Edits to an antibody Fv against a Bacteroidales DUF4250 domain-containing protein

The starting design was an antibody Fv modelled with all three heavy-chain loops, CDR-L1 and CDR-L3 against its target, a DUF4250 domain-containing protein from Bacteroidales. All structures and outcomes were computed, not measured. Numbering is sequential along each chain.

Target: MLPEIKGEKYMTVLPEDPMILFSFINTKLRDNYVSLDELCDDMHISKADLVAKLGSVGFEYNPQQNKFW

Starting design: VH: QVQLVQSGAEVKKPGSSVKVSCKASGGTSSDIPIHWVRQAPGQGLEWMGIISISKGIIYYNQRFKGRVTITADESTSTAYMELSSLRSEDTAVYYCARPGEDDYNVFILGVWGQGTLVTVSS VL: DIVMTQTPLSLSVTPGQPASISCRSSQSIPEIDGIKFLHWYLQKPGQSPQLLIYEVSNRASGVPDRFSGSGSGTDFTLKISRVEAEDVGVYYCMQVFQMPPTFGQGTKLEIK

Co-folded model of the target and the binder:
């Protein structure tokens, strides 16, 4: 039986705390992704929700540096 | 090469306040957050809070909320921790710490200050 | 808060012998997409803590390969394959999965 990949139907569990989430996302952007769009698509994360959550505590995405700042 | 240099030891009376400074030097970015961690004599480590110097974004350990104020001065790359209404159990070494250079994981504390002993006694 | 419990609280080791330090969490510490949320620090006598192992098993820069870390869920272990005199100090685990970050109470390693 071939493994069935259901990535589009599964959401990655994310850290709840915004500062820990900030740390987690920036680490993934540095190590695994060239853009926030690529990260959100691959990890099945709502970009709008992520940007809103990190933005609510003062962090904004900088595409030139590929990190939240 | 990044260093954290803290202000000197202090002796305080109960009910007063103390403000400890932590100056970052040798690094290339002021957007790296500074953590505060304390250690009572003969005891373990206790996390107090974190500040982003450039953004002023602050999280406190709720145990200290109301008595701890963490601030920063971006122009001098200095973070401050002020603890008010001091009690004898606040006697501790207070450390600042931060991620190493190029660490995006801000909770991996690769750089530590030398510590500041605060003694609270009558 | 997640409570981190270290065992033993103290150990005395003959140089060249192995040492093992356990860290147990009151809640599971998950791995999320390859990111791990447990680190180890060493505080040598009279010094500030220093990073030893990050993300369960990765040695910090300059840390000898006789140090290794492992574990998942609620159980984490730091091992020293052959203890040397410069390894004396207090070892702390730290979880950073849930605010506030919390440390274990420490394990003091002494040379017998």

CDR-H3 lay along the target helix spanning Met19 to Arg30. CDR-H1 and CDR-H2 reached target Phe59, Lys67 and Trp69, while the light chain met target Ile20, Phe24 and Lys28. Each mutant was built on and compared with the reference, the best design so far, and its edits were discarded unless stated otherwise.

1. Introducing heavy N105Y gave a decline in predicted binding. Heavy Asn105 had hydrogen-bonded to target Ser23 and, through its backbone, to target Thr27. Tyrosine made neither bond and only grazed the serine, suggesting that this site suited a small polar side chain.

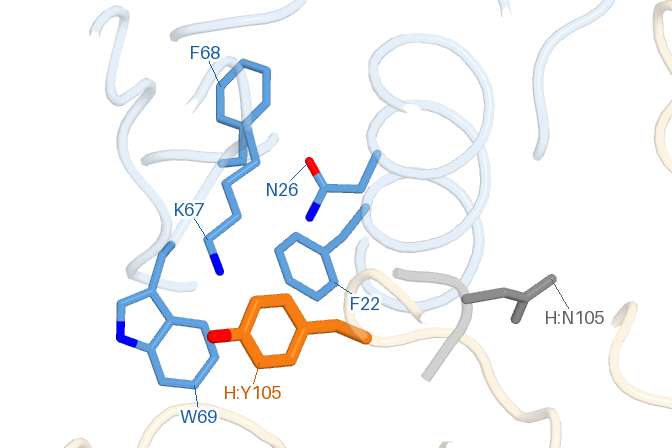
Heavy N105Y with the old binder laid onto the new pose, showing the old side chain in gray, the new in orange, and target Phe22, Asn26, Lys67 and Trp69 in blue. The close-ups each come from a single predicted structure, whose polar contacts are dashed; some don't hold up in repeat predictions, and the text doesn't count them.

2. When light F37Y was made, predicted binding went down. Either ring rested against target Ile20, but the backbone bond from heavy Asn105 to target Thr27 disappeared. The added hydroxyl may have been poorly accommodated in these nonpolar surroundings.

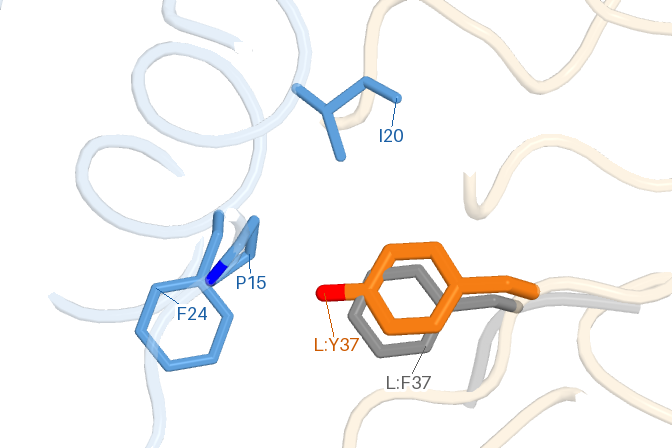
Light F37Y with target Pro15, Ile20 and Phe24.

3. Under heavy S30D, modelled binding was essentially unaffected. The serine had no stable target contact, and aspartate only brushed target Trp69, consistent with a peripheral position. Heavy Asp31 gained a hydrogen bond to that tryptophan without evident benefit.

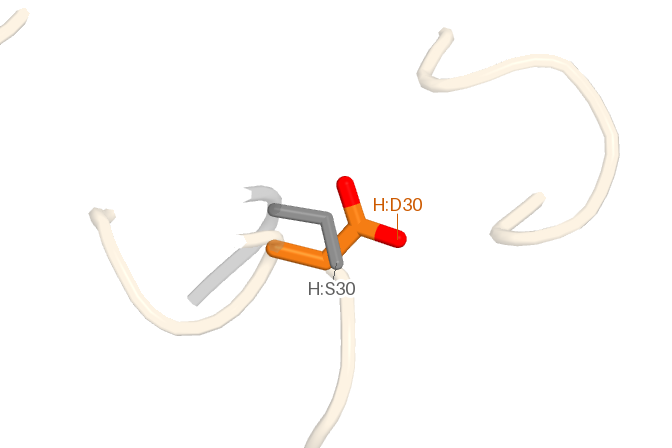
Heavy S30D, with no target residue close enough to be drawn.

4. Relative to the reference, heavy D31T with heavy I57V seemed to leave predicted complex formation unaffected. Threonine gave up the salt bridge to target Lys67, while valine kept isoleucine's contacts with target Val57, Gly58 and Phe59. New salt bridges from heavy Asp103 to target Lys67 and heavy Asp102 to target Arg30 may have compensated.

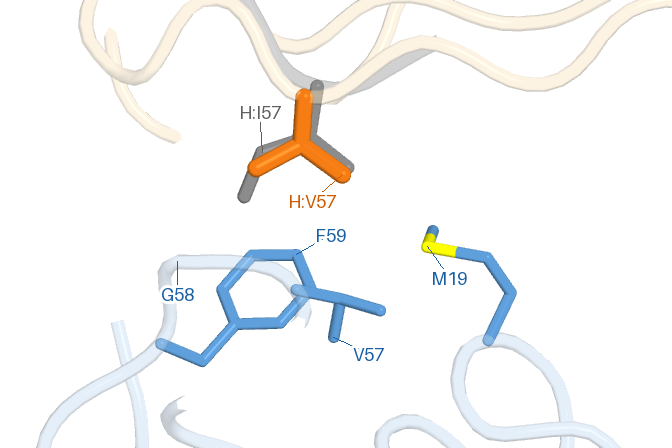
Heavy I57V with target Met19, Val57, Gly58 and Phe59.

5. For the light F37T mutant, the computed strength of binding shrank sharply. Threonine no longer reached target Ile20, and CDR-H3 lost its backbone bonds to target Thr27 and Arg30. Taken with the tyrosine mutant, this suggested a need for a large, wholly nonpolar side chain.

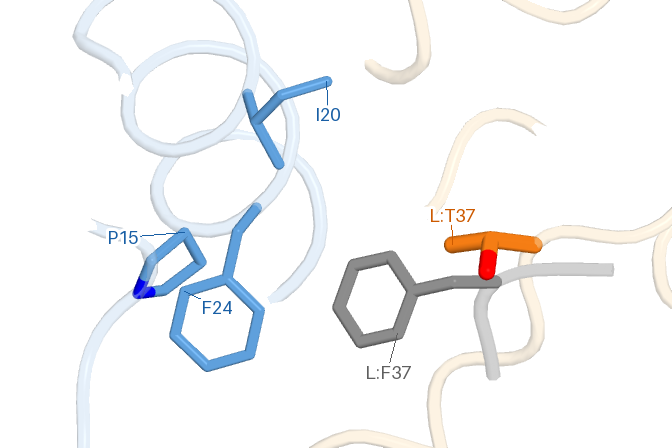
Light F37T with target Pro15, Ile20 and Phe24.

6. Introducing heavy I57M with light F97A lowered predicted binding. Methionine kept target Phe59 but traded target Val57 and Gly58 for Met19. In CDR-L3, alanine lost a marginal contact with target Asp17. The CDR-H3 backbone bonds to target Thr27 and Arg30 also disappeared, and neither edit could be blamed alone.

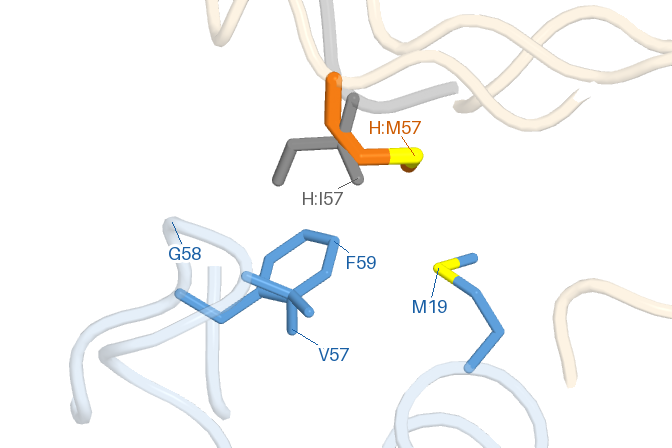
Heavy I57M with target Met19, Val57, Gly58 and Phe59.

7. When heavy F107Y was made in CDR-H3, modelled binding went down. Tyrosine retained the packing against target Met19, Ile20 and Ser23 and added a hydrogen bond to the methionine's backbone. The contacts did not explain the decline, although burying a hydroxyl can cost more than its bond repays.

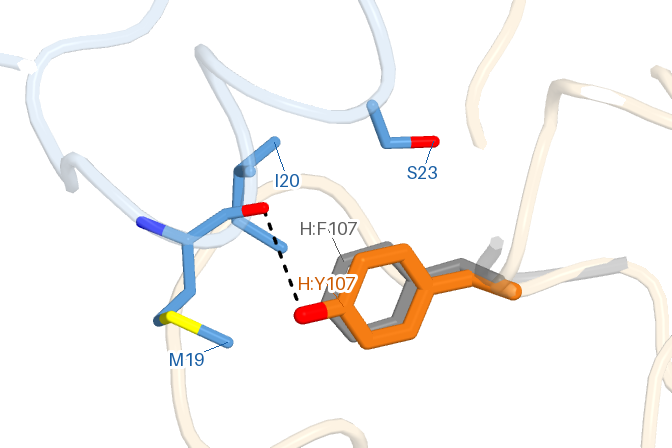
Heavy F107Y with target Met19, Ile20 and Ser23.

8. Under heavy I57E with heavy Y104H, predicted binding was worse. Histidine kept tyrosine's packing against target Asn26, Arg30 and Lys67 and added hydrogen bonds to the asparagine. Glutamate, however, left the target Val57 to Phe59 patch, and heavy Lys55 released target Trp69. A charge probably suited that nonpolar patch poorly, though the edits were not separated.

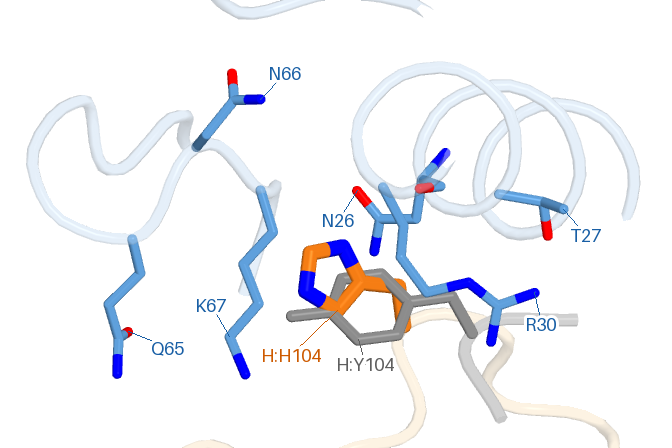
Heavy Y104H with target Asn26, Thr27, Arg30 and Lys67.

9. Relative to the reference, heavy I57W appeared to leave computed complex formation about the same. Tryptophan kept target Phe59 and exchanged target Val57 and Gly58 for Met19 and Phe22, apparently an even trade. The bond from heavy Asn105 to target Thr27 vanished here too, so its loss did not always signal a decline.

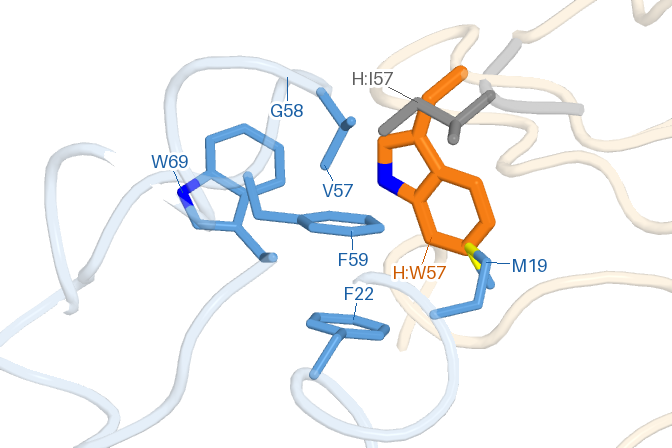
Heavy I57W with target Met19, Phe22, Phe59 and Trp69.

10. For the light F97Y mutant, the predicted strength of binding persisted. Phenylalanine had only skimmed target Asp17 and Ile20, and tyrosine skimmed the latter. So loosely engaged a position presumably had room for a hydroxyl.

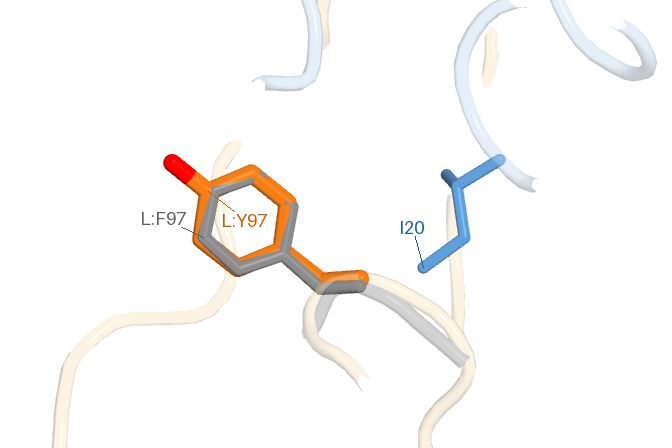
Light F97Y with target Ile20.

11. Introducing heavy I57V with heavy D103E brought a decline in modelled binding. The longer glutamate turned a glancing contact with target Arg30 into a salt bridge. Valine, though, held only target Phe59, and heavy Ile50 lost target Met19. Lost packing may have outweighed the new bridge, but neither edit was tested alone.

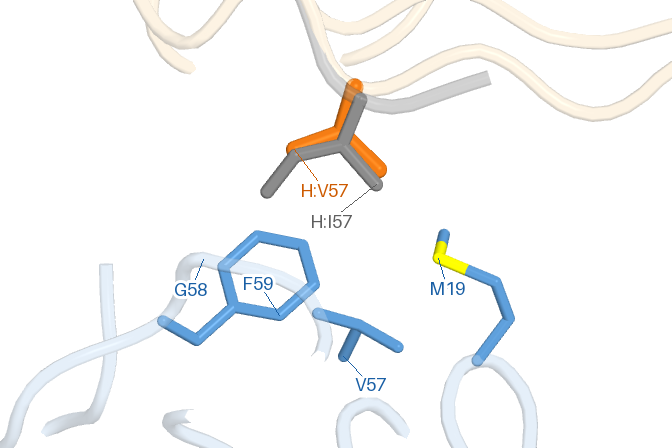
Heavy I57V with target Met19, Val57, Gly58 and Phe59.

12. When heavy S30D and heavy Y104P were made together, predicted binding went up, and this mutant became the reference. Heavy Asp30, like the serine, made no lasting contact. Proline kept target Asn26 and Arg30 and exchanged target Lys67 for Thr27. Because S30D alone had been neutral, proline was the likelier cause, perhaps by stiffening CDR-H3 against the helix.

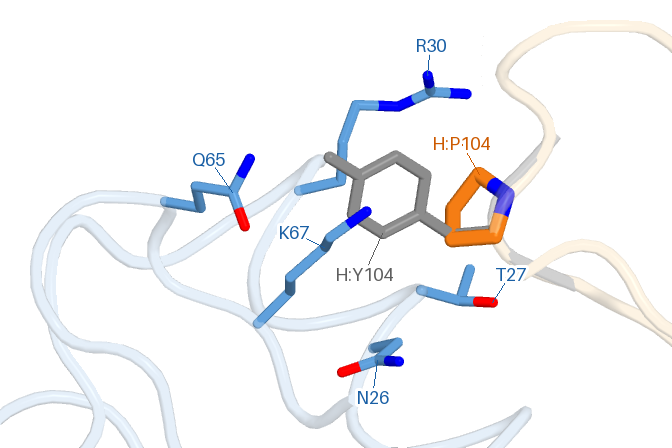
Heavy Y104P with target Asn26, Thr27, Arg30 and Lys67.

13. Under heavy S52V, computed binding was better, and the edit joined the reference. This CDR-H2 serine had made no consistent contact, whereas valine lay against target Trp69. A small hydrophobic group probably helped by covering part of the indole ring.

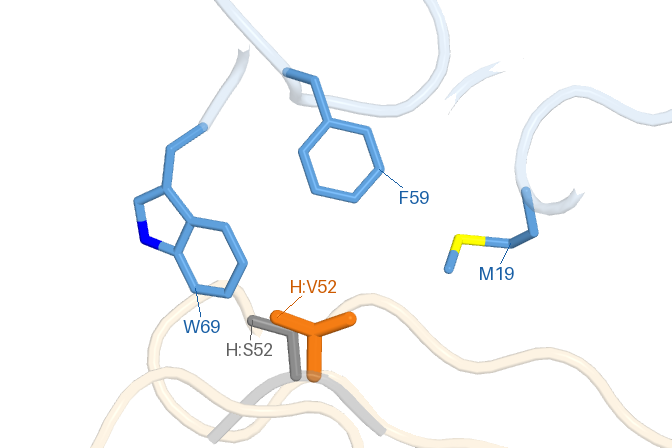
Heavy S52V with target Met19, Phe59 and Trp69.

14. Relative to the reference, heavy F107V with light D33E was predicted to disfavor complex formation strongly. Valine kept target Ile20 but lost target Met19 and Ser23. Glutamate retained the backbone bond to target Lys28 but lost the salt bridge to it, despite carrying the same charge as aspartate. Either edit could have contributed.

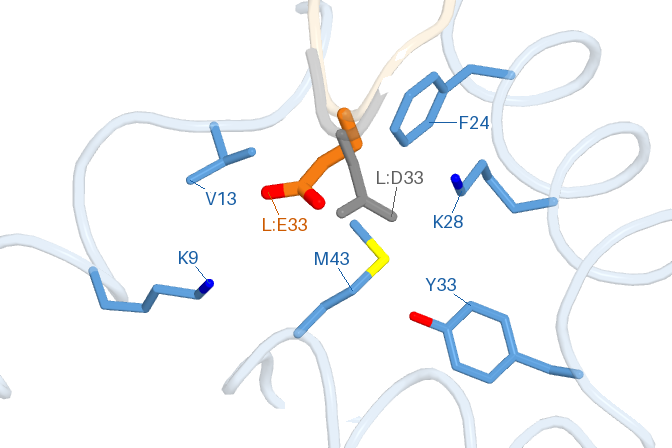
Light D33E with target Phe24, Lys28 and Met43.

15. For the heavy N105R mutant, the expected strength of binding shrank. Arginine leaned on target Thr27 but gave up asparagine's hydrogen bonds and placed a positive charge near target Arg30. Heavy Phe107 also lost target Ser23. As with tyrosine, a larger residue seemed to disrupt a close polar fit, here perhaps compounded by repulsion.

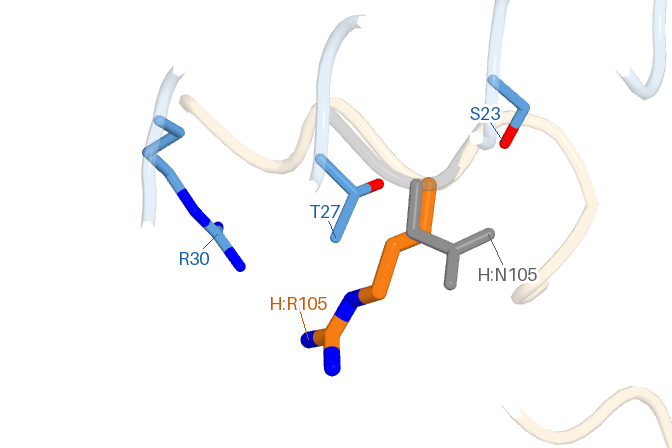
Heavy N105R with target Ser23, Thr27 and Arg30.

16. Introducing heavy F107T produced a large decline in predicted binding. Threonine lost the packing against target Met19 and Ile20 and scarcely reached target Ser23. Alongside the tyrosine and valine mutants, this implied that both the size and the nonpolar character of phenylalanine mattered.

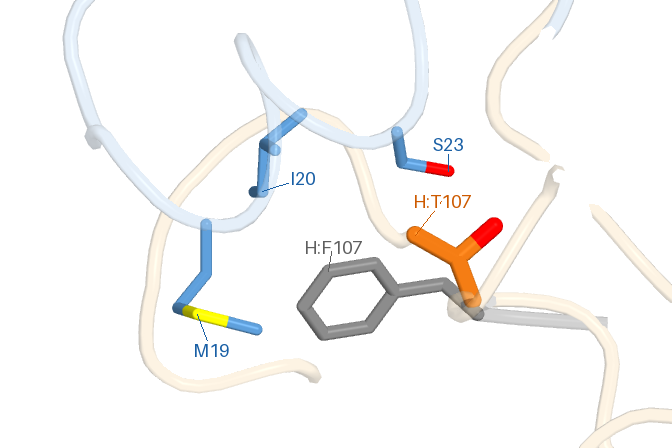
Heavy F107T with target Met19, Ile20 and Ser23.

17. When heavy P104Y restored the original tyrosine, modelled binding went down. The side chain regained target Lys67 and lost target Thr27. Since heavy Asp30 remained in place, this reversal isolated the benefit of proline.

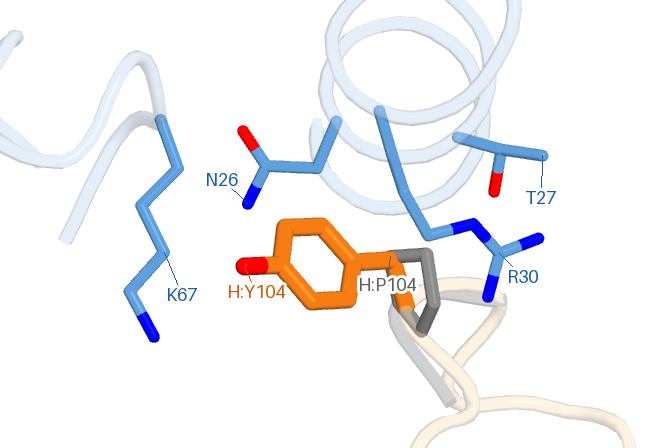
Heavy P104Y with target Asn26, Thr27, Arg30 and Lys67.

18. Under heavy P33I, predicted binding was better, and the edit was retained. This CDR-H1 proline had lacked a stable contact, whereas isoleucine settled against target Trp69. Heavy Val52 also gained target Phe59, and heavy Asp31 recovered its salt bridge to target Lys67. The gain plausibly came from a fuller hydrophobic cluster around the tryptophan.

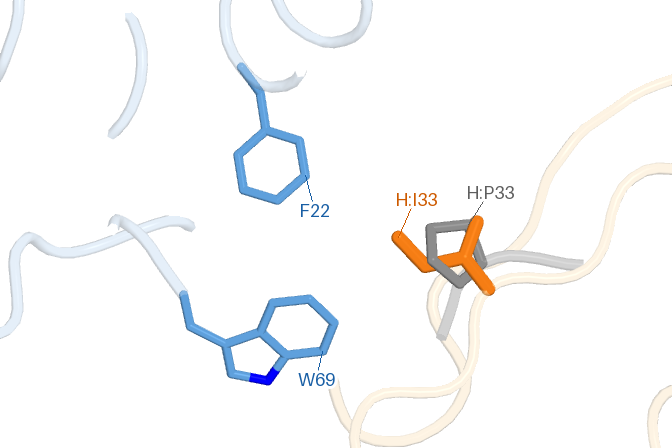
Heavy P33I with target Phe22 and Trp69.

The best design carried heavy S30D, P33I, S52V and Y104P, with the light chain unchanged. It was predicted to bind far better than the starting design, and its interface was modelled with confidence.

Final design: VH: QVQLVQSGAEVKKPGSSVKVSCKASGGTSDDIIIHWVRQAPGQGLEWMGIIVISKGIIYYNQRFKGRVTITADESTSTAYMELSSLRSEDTAVYYCARPGEDDPNVFILGVWGQGTLVTVSS VL: DIVMTQTPLSLSVTPGQPASISCRSSQSIPEIDGIKFLHWYLQKPGQSPQLLIYEVSNRASGVPDRFSGSGSGTDFTLKISRVEAEDVGVYYCMQVFQMPPTFGQGTKLEIK

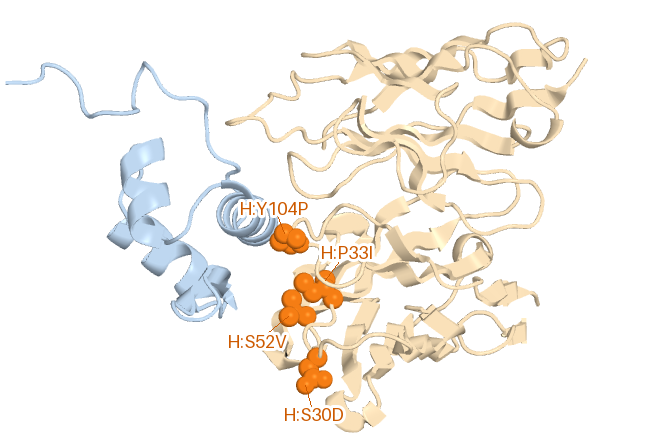
The final complex, with the target in pale blue, the binder in pale orange and the side chains that differ from the start as orange spheres.

Overall, the predictions favored a close fit of CDR-H3 to the target helix: heavy Phe107 as a nonpolar ring over target Met19 and Ile20, heavy Asn105 as a small hydrogen-bonding partner for target Ser23, and heavy Pro104 against target Asn26, Thr27 and Arg30. They also favored branched hydrophobic residues at heavy positions 33 and 52 around target Trp69, and phenylalanine at light position 37. Less certainly, because the unfavorable edits came in pairs, they supported light Asp33 opposite target Lys28 and a hydrophobic residue at heavy position 57 beside target Phe59.

Heavy position 30 and light position 97 tolerated aspartate and tyrosine, respectively. The predictions disfavored shrinking or hydroxylating heavy Phe107 or light Phe37, enlarging heavy Asn105, and gaining a hydrogen bond or salt bridge while giving up nonpolar packing.